User: Which surface does this minibinder cover? Its target is a divergent AAA domain-containing protein from Bacteroidota, possibly just one domain.

Target: MEDVVAKTIAGFMNTRGGNLFIGIDDEGKPLGLVENYRCLKKPGRDGFEQYIMQLISTKLGTNYCSLVDVSFYQIEGLDVCHLEIKHAHSPVYLHQDDRSHFYIRTGNGTRELDIPEALNYIEENLNGR

Starting binder: QISKKERKSFFDFIPIMLRSLRRMGASKKKIKKVEKLGKEYKNSGLTTDFFKKLAKIMNEDDDDDGDVVFIIFQ

Structure prediction before any mutation:
């Protein structure tokens, strides 16, 4: 589940930015974050925000934390986390399993680009812009 | 009826979403639909029904220049 969150954040940063809601399904039904809070060293909203920032630092790089704003809302008494994600002005790589991966948002989802595709995309969209 | 705090949370949320959608270059059509949804729910607040309709707006358009993702993190 961490890699879905990390891939999505990276994809938004490499495209136009976006909004990620955690703890809610595609039908708008909240499931909350209680189970996620329970697993944290520091429970609650503050601990979850720290967990998200640590995920960004570890998987993407510390300098990308400033591109993400974290907010919390309650829906039917259940917490939902909102990430407002700004686009980056340089390529954002996801580091996992001693490899670097490049993701973009394609409207329908997050897609990994292979090396030739990524080089082409970066040259056309991210290099010097 | 919703509490004063819940209404304030809704009024804070809607402008943040609209700003984000405009920054992403979302179509004028999609932005208008979100504005209309915000007006419709100003007295209801952040409900399951509100988010259902928000998700529908994001999924209905064949214009994909606005982007919102919902994740069940479990």
């Amino acid at each position: 589940m961490e890699d879905v969150v990390a891939k999505t954040i990276a994809g938004f940063m490499n495209t136009r930015g976006g909004n990620l809601f955690i703890g809610i399904d595609d039908e708008g039904k909240p499931l909350g974050l209680v189970e996620n809070y329970r697993c944290l060293k520091k429970p609650g909203r503050d601990g979850f925000e720290q967990y998200i920032m640590q995920l960004i630092s570890t998987k993407l790089g510390t300098n990308y934390c400033s591109l993400v704003d974290v907010s919390f809302y309650q829906i039917e008494g259940l917490d939902v986390c909102h990430l407002e994600i700004k686009h980056a002005h340089s390529p954002v790589y996801l580091h996992q399993d001693d490899r670097s991966h490049f993701y973009i948002r394609t409207g329908n989802g997050t897609r990994e680009l292979d090396i030739p595709e990524a080089l082409n995309y970066i040259e056309e969209n991210l290099n010097g812009r | 009826q919703i509490s004063k705090k819940e209404r304030k949370s809704f009024f804070d949320f809607i402008p943040i979403m609209l700003r984000s959608l405009r920054r992403m270059g979302a179509s004028k059509k999609k932005i208008k639909k979100v504005e209309k949804l915000g007006k419709e729910y100003k007295n209801s607040g952040l409900t399951t029904d509100f988010f259902k309709k928000l998700a529908k707006i994001m999924n209905e358009d064949d214009d994909d220049d606005g982007d919102v993702v919902f994740i069940i993190f479990q």

Model: It covers the strand edge around target N19 to F21, the sheet face bearing target Y73 and E84, and a hydrophobic patch among neighboring helices. A binder strand pairs with that edge, while binder helices lie across the sheet. All structures and outcomes here are computed, not measured, and real binding may differ.

User: The first trial is D64P, where the binder's loop aspartate rests against target G107. Should it bind worse than the starting design, our incumbent?

Model: No, predicted binding is about the same, so the incumbent stays. Proline only grazes target G107, suggesting that this contact matters little.

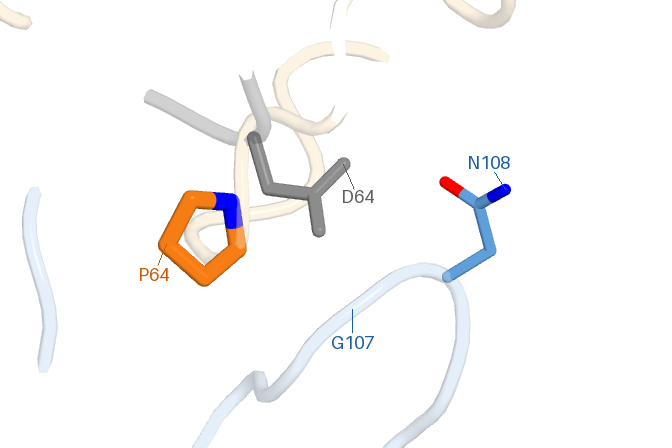
D64P beside target G107 and N108, with the old side chain gray, the new one orange and target residues blue. Only one of the repeated predictions is pictured each time, with dashes for its possible hydrogen bonds; the text goes by what most predictions agree on, which may be fewer bonds.

User: Binder R19, in the first helix, forms a salt bridge with target E84. Is binding preserved, improved or reduced after R19A?

Model: Reduced, in the prediction. Alanine makes no lasting target contact, and the missing charge pair probably explains the loss.

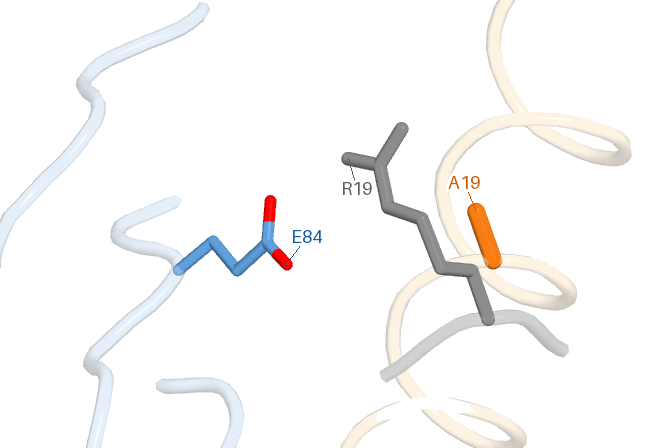
R19A beside target E84.

User: Binder M24 lies against target R16, G17 and G18, while terminal Q74 grazes target M1 and N36. True or false: M24A+Q74H binds less tightly than the incumbent.

Model: False; modelled binding is roughly equal, and neither mutation is kept. Alanine's backbone hydrogen-bonds to target R16, and histidine brushes target M1. The long methionine seems dispensable in this combination.

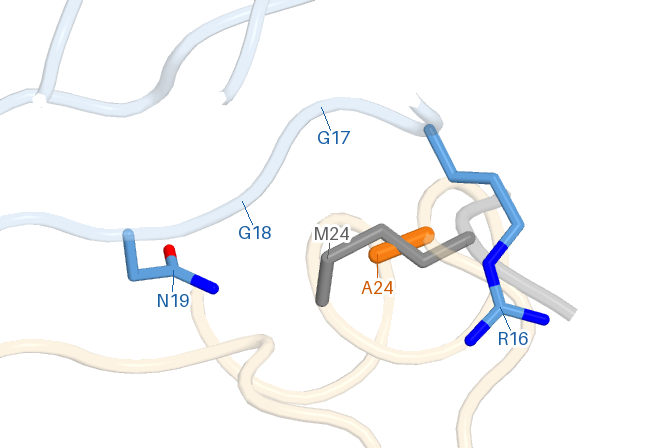
M24A beside target R16, G17, G18 and N19.

User: M24L+L46I changes that methionine and a binder loop leucine touching target Y73. Is it better, worse or the same?

Model: Worse, by prediction. L24 retains target G17 and G18 but not R16, while I46 reaches target Y73 and I75. Binder F73 also loses its contact with target Y51 and its hydrogen bond to target N36. The altered branching may shift the binder, but neither mutation can be singled out.

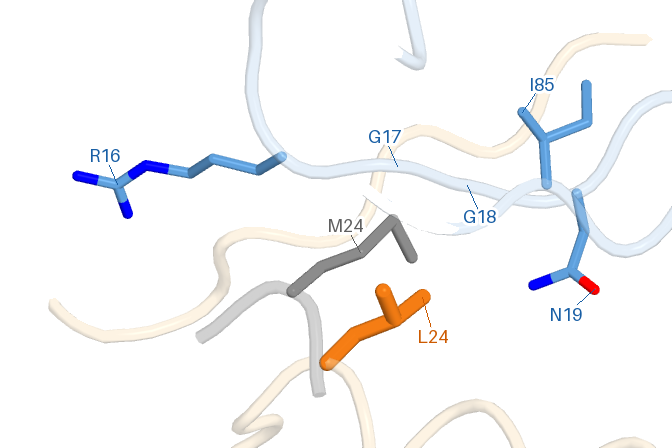
M24L beside target R16 to N19 and I85.

User: Binder S20, in the first helix, hydrogen-bonds to target N19 and touches target E84. Should S20A bind worse?

Model: Yes, it is predicted to be far worse. No reliable bound arrangement emerges, so new contacts cannot be described. Alanine lacks only serine's hydroxyl, which suggests that this group helps seat the helix.

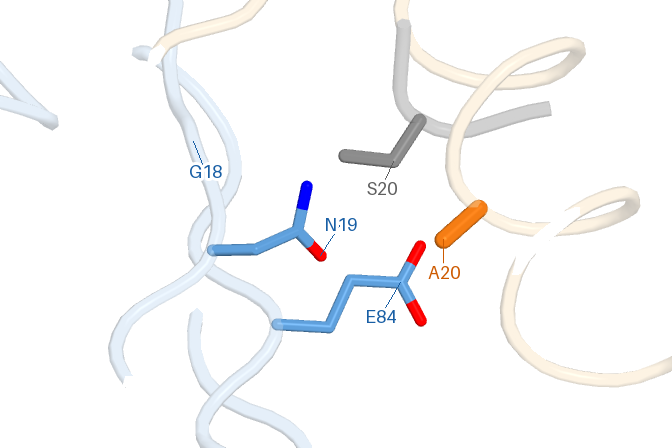
S20A beside target G18, N19 and E84.

User: Back to binder L46, against target Y73. Does L46Y preserve, improve or reduce binding?

Model: It reduces predicted binding. Tyrosine still meets target Y73, but binder F51 loses target F21. The larger ring may disturb nearby packing.

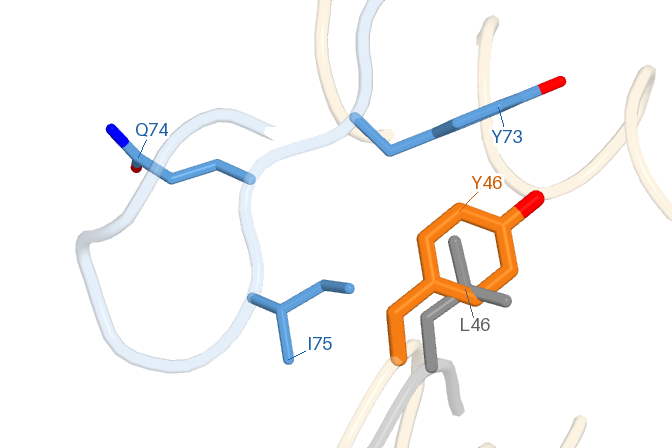
L46Y beside target Y73, Q74 and I75.

User: S20H+F51Y replaces the serine bonded to target N19 and a third-helix phenylalanine nestled against target F21, I24, G28 and I75. True or false: it binds less tightly.

Model: True, far less tightly by prediction, with no dependable placement on the target. Histidine may crowd the serine's site, or tyrosine may bury a hydroxyl among nonpolar groups. The S20A result makes position 20 a suspect, but this trial cannot separate them.

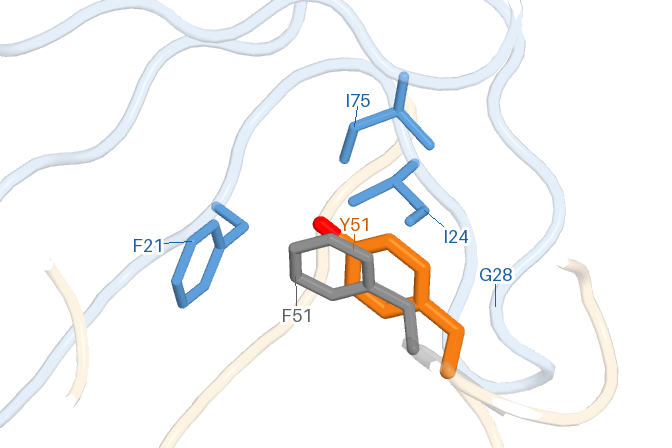
F51Y beside target F21, I24, G28 and I75.

User: V68, on the binder's strand, touches target F21. Is V68M better, worse or the same?

Model: Better in the prediction, so it becomes the incumbent. Methionine still meets target F21, and binder T48 and F70 gain a hydrogen bond and a packing contact, respectively, with target G28. A longer, flexible side chain may let this region settle more closely.

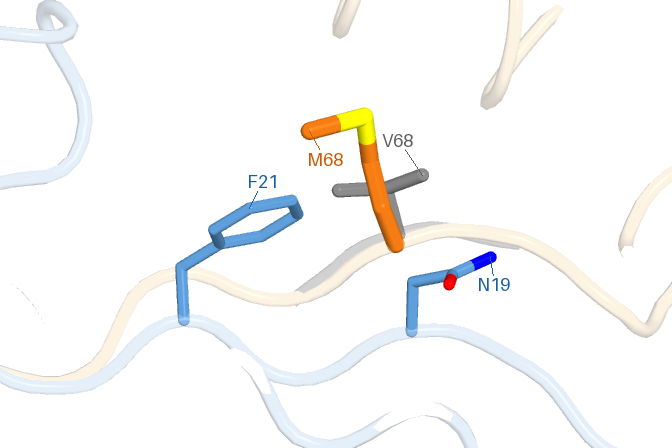
V68M beside target N19 and F21.

User: Binder D64 now grazes target R16, and binder Q74 rests on target M1. Should D64P+Q74N bind worse than the new incumbent?

Model: No, it is expected to bind about the same, and is not kept. Proline brushes target R16, and asparagine brushes target M1 and N36. Both positions appear peripheral, consistent with their earlier mutations.

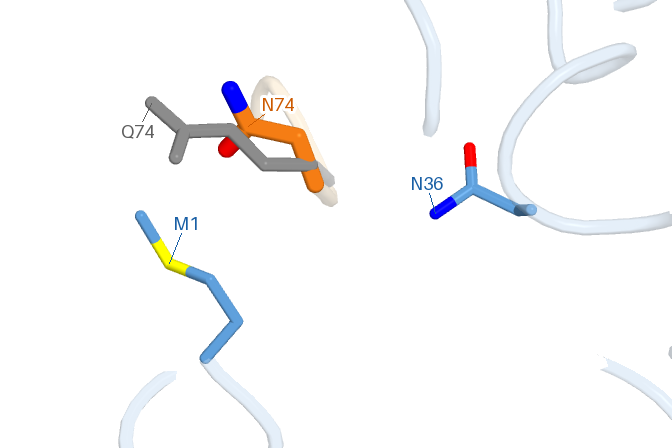
Q74N beside target M1 and N36.

User: Binder M68 lies against target F21. Is binding preserved, improved or reduced after M68Y?

Model: Greatly reduced, as modelled. Tyrosine leaves target F21 and only skims target F12, N19 and R105, while binder D67 loses its backbone pairing with target N19. A rigid ring probably cannot fit where valine and methionine do, and displaces the strand.

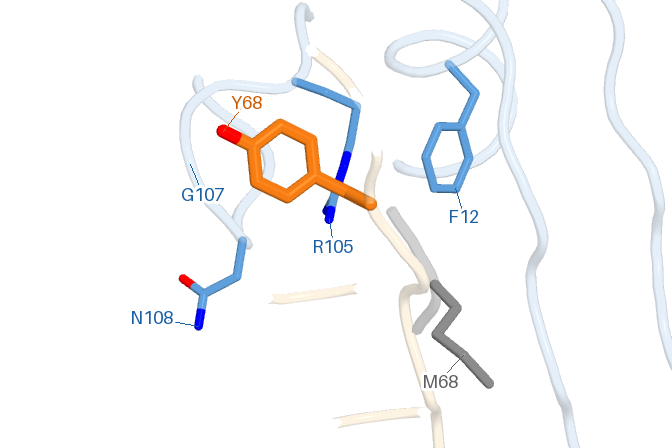
M68Y near target F12, R105, G107 and N108, with the old binder overlaid on the new pose.

User: Binder I16, in the first helix, lightly contacts target S71, Y73, H82 and E84. Binder D67 pairs with the backbone of target N19 and forms a salt bridge with target R105. True or false: I16K+D67E binds less tightly.

Model: False; it is predicted to bind more tightly, and both mutations join V68M in the incumbent. Lysine forms a salt bridge with target D69 and a hydrogen bond with target S71. Glutamate keeps the aspartate's interactions and also rests on target F12. Charge pairing and extra reach could each help, though their shares are unknown.

Elsewhere, binder K5 and E6 engage target Q74, while binder R19 and S20 release target E84, and S20 its bond to target N19. Those interactions seem to matter less in this setting.

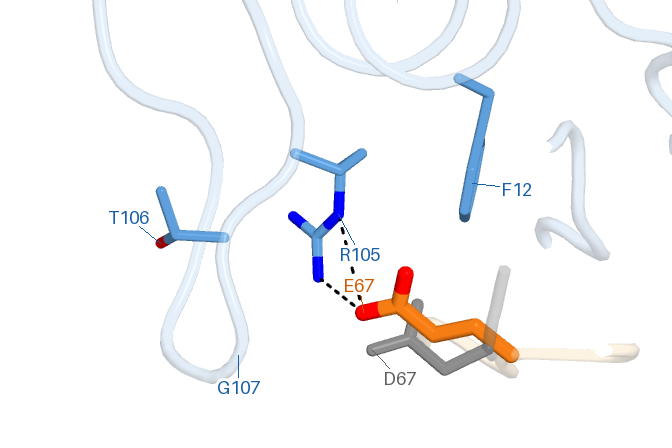
D67E beside target F12, R105, T106 and G107.

User: On the binder's strand, V69 touches target F12 and L20, and I71 touches target V4 and L20. Both pair with the target's backbone. Is V69Y+I71W better, worse or the same?

Model: Worse, in the prediction. Tyrosine merely skims target F12 and R105, tryptophan lies on target F21, and both positions lose their backbone hydrogen bonds. Together, the rings seem too bulky for the strands to pair.

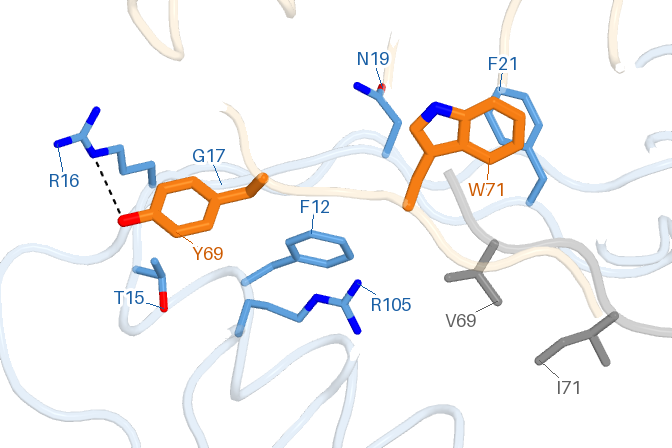
V69Y+I71W near target F12, N19, F21 and R105, with the old binder overlaid on the new pose.

User: Binder M24 now grazes target R16 and G18, while binder F70 covers target F21, I24, D25, D26 and G28. Should M24N+F70Y bind worse?

Model: Yes, computed binding is worse. Tyrosine keeps the same neighbors, and asparagine touches target R16 and G17, with a backbone hydrogen bond to the former. Binder E6 loses target Q74 and E76, but the local contacts do not explain the decline.

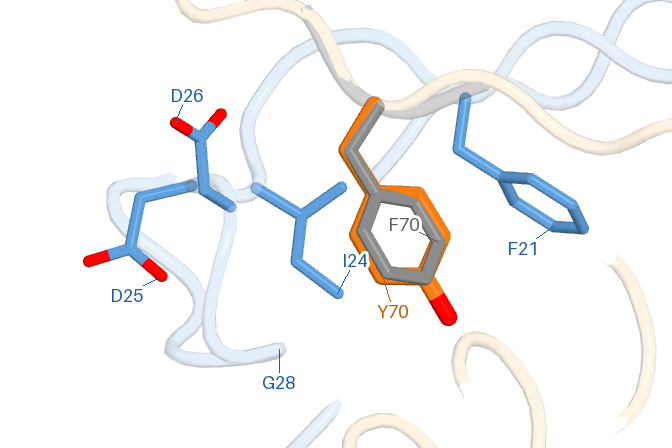
F70Y beside target F21, I24, D25, D26 and G28.

User: Binder D65, in a loop, forms a salt bridge with target R16, and binder I71 sits against target V4 and L20. Does D65L+I71L preserve, improve or reduce binding?

Model: It preserves predicted binding, so the incumbent stays. L65 only brushes target R16, while L71 keeps the backbone pairing and packing and adds target V5. Leucine apparently fits the strand, and the salt bridge is either minor or compensated for.

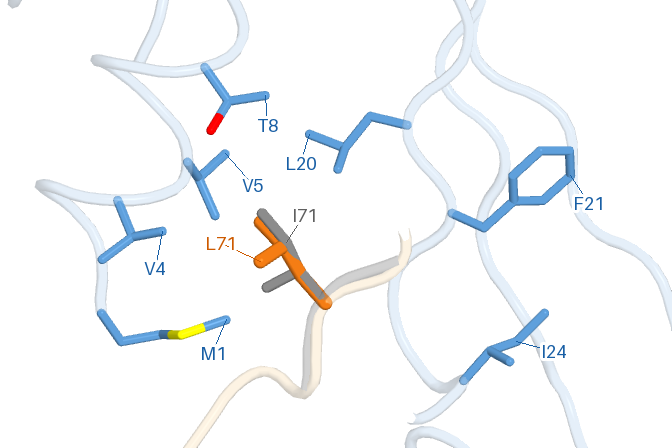
I71L beside target V4, V5, L20, F21 and I24.

User: Binder L46 now touches target I75. Binder F73 nestles among target M1, E2, V5, I22, N36, F48 and Y51. True or false: L46R+F73K binds less tightly.

Model: True, and the predicted loss is large. Arginine finds no stable partner, and lysine only grazes target M1. Emptying a largely hydrophobic pocket is a likely cause, although the new charge at binder position 46 may contribute.

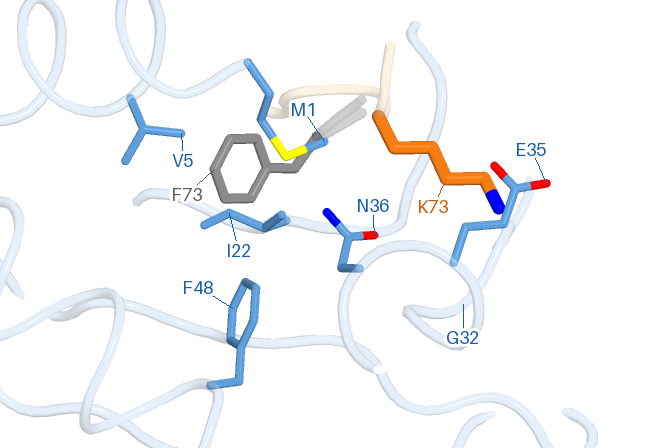
F73K beside target M1, V5, I22, N36 and F48.

User: Binder T47, in a loop, grazes target E76, and binder F51 rests on target F21, I24 and I75. Is T47N+F51M better, worse or the same?

Model: Better by prediction, and both mutations are kept. Asparagine lies more fully against target E76, while methionine retains the phenylalanine's hydrophobic partners. Closer loop contact or more adaptable packing could be responsible; the trial isolates neither.

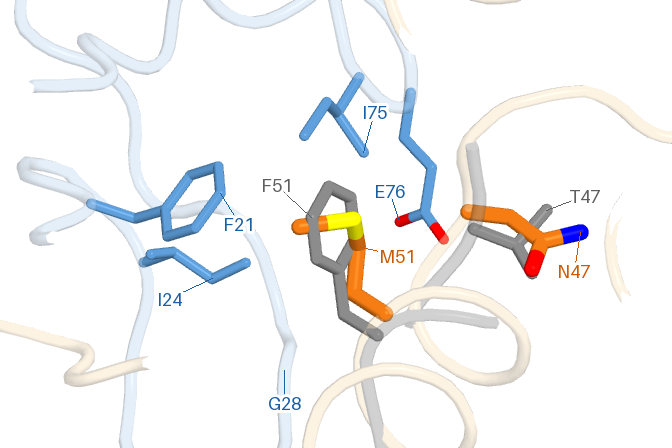
T47N+F51M beside target F21, I24, G28, I75 and E76.

User: Which design is best overall?

Model: The one carrying I16K+T47N+F51M+D67E+V68M. It is predicted to bind far better than the start, with a confidently modelled interface.

Final binder: QISKKERKSFFDFIPKMLRSLRRMGASKKKIKKVEKLGKEYKNSGLNTDFMKKLAKIMNEDDDDDGEMVFIIFQ

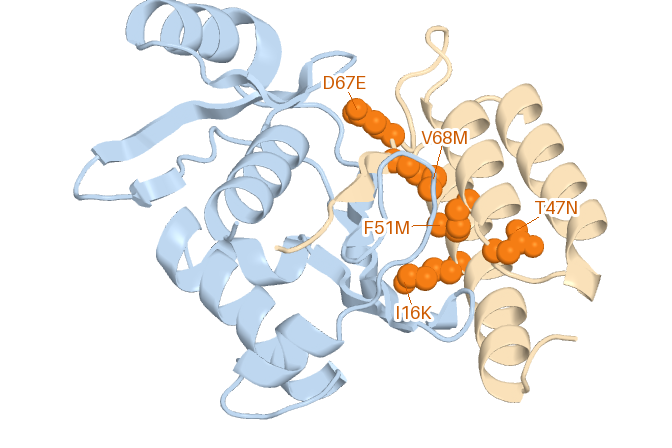
The final complex, with the target pale blue, the binder pale orange and side chains that differ from the start as orange spheres.

User: What does this target want from a binder?

Model: The predictions favor a strand paired along target N19 to I24, with modest aliphatic side chains: valine at binder 69 and isoleucine or leucine at 71. Methionine is the best residue tried at binder 68. It surrounds target F21 together with binder F13, M51 and F70, while binder F73 fills the pocket by target F48 and Y51.

Around that core, the favored design matches charges: binder K16 with target D69 and E84, and binder E67 with target R105. It also sets binder N47 against target E76 and retains binder R19, S20 and L46, where each single replacement tried weakens predicted binding.

The predictions argue against tyrosine at binder 46 or 68, large rings at 69 and 71 together, positive charges at 46 and 73 together, and removing the small hydroxyl-bearing side chain at 20.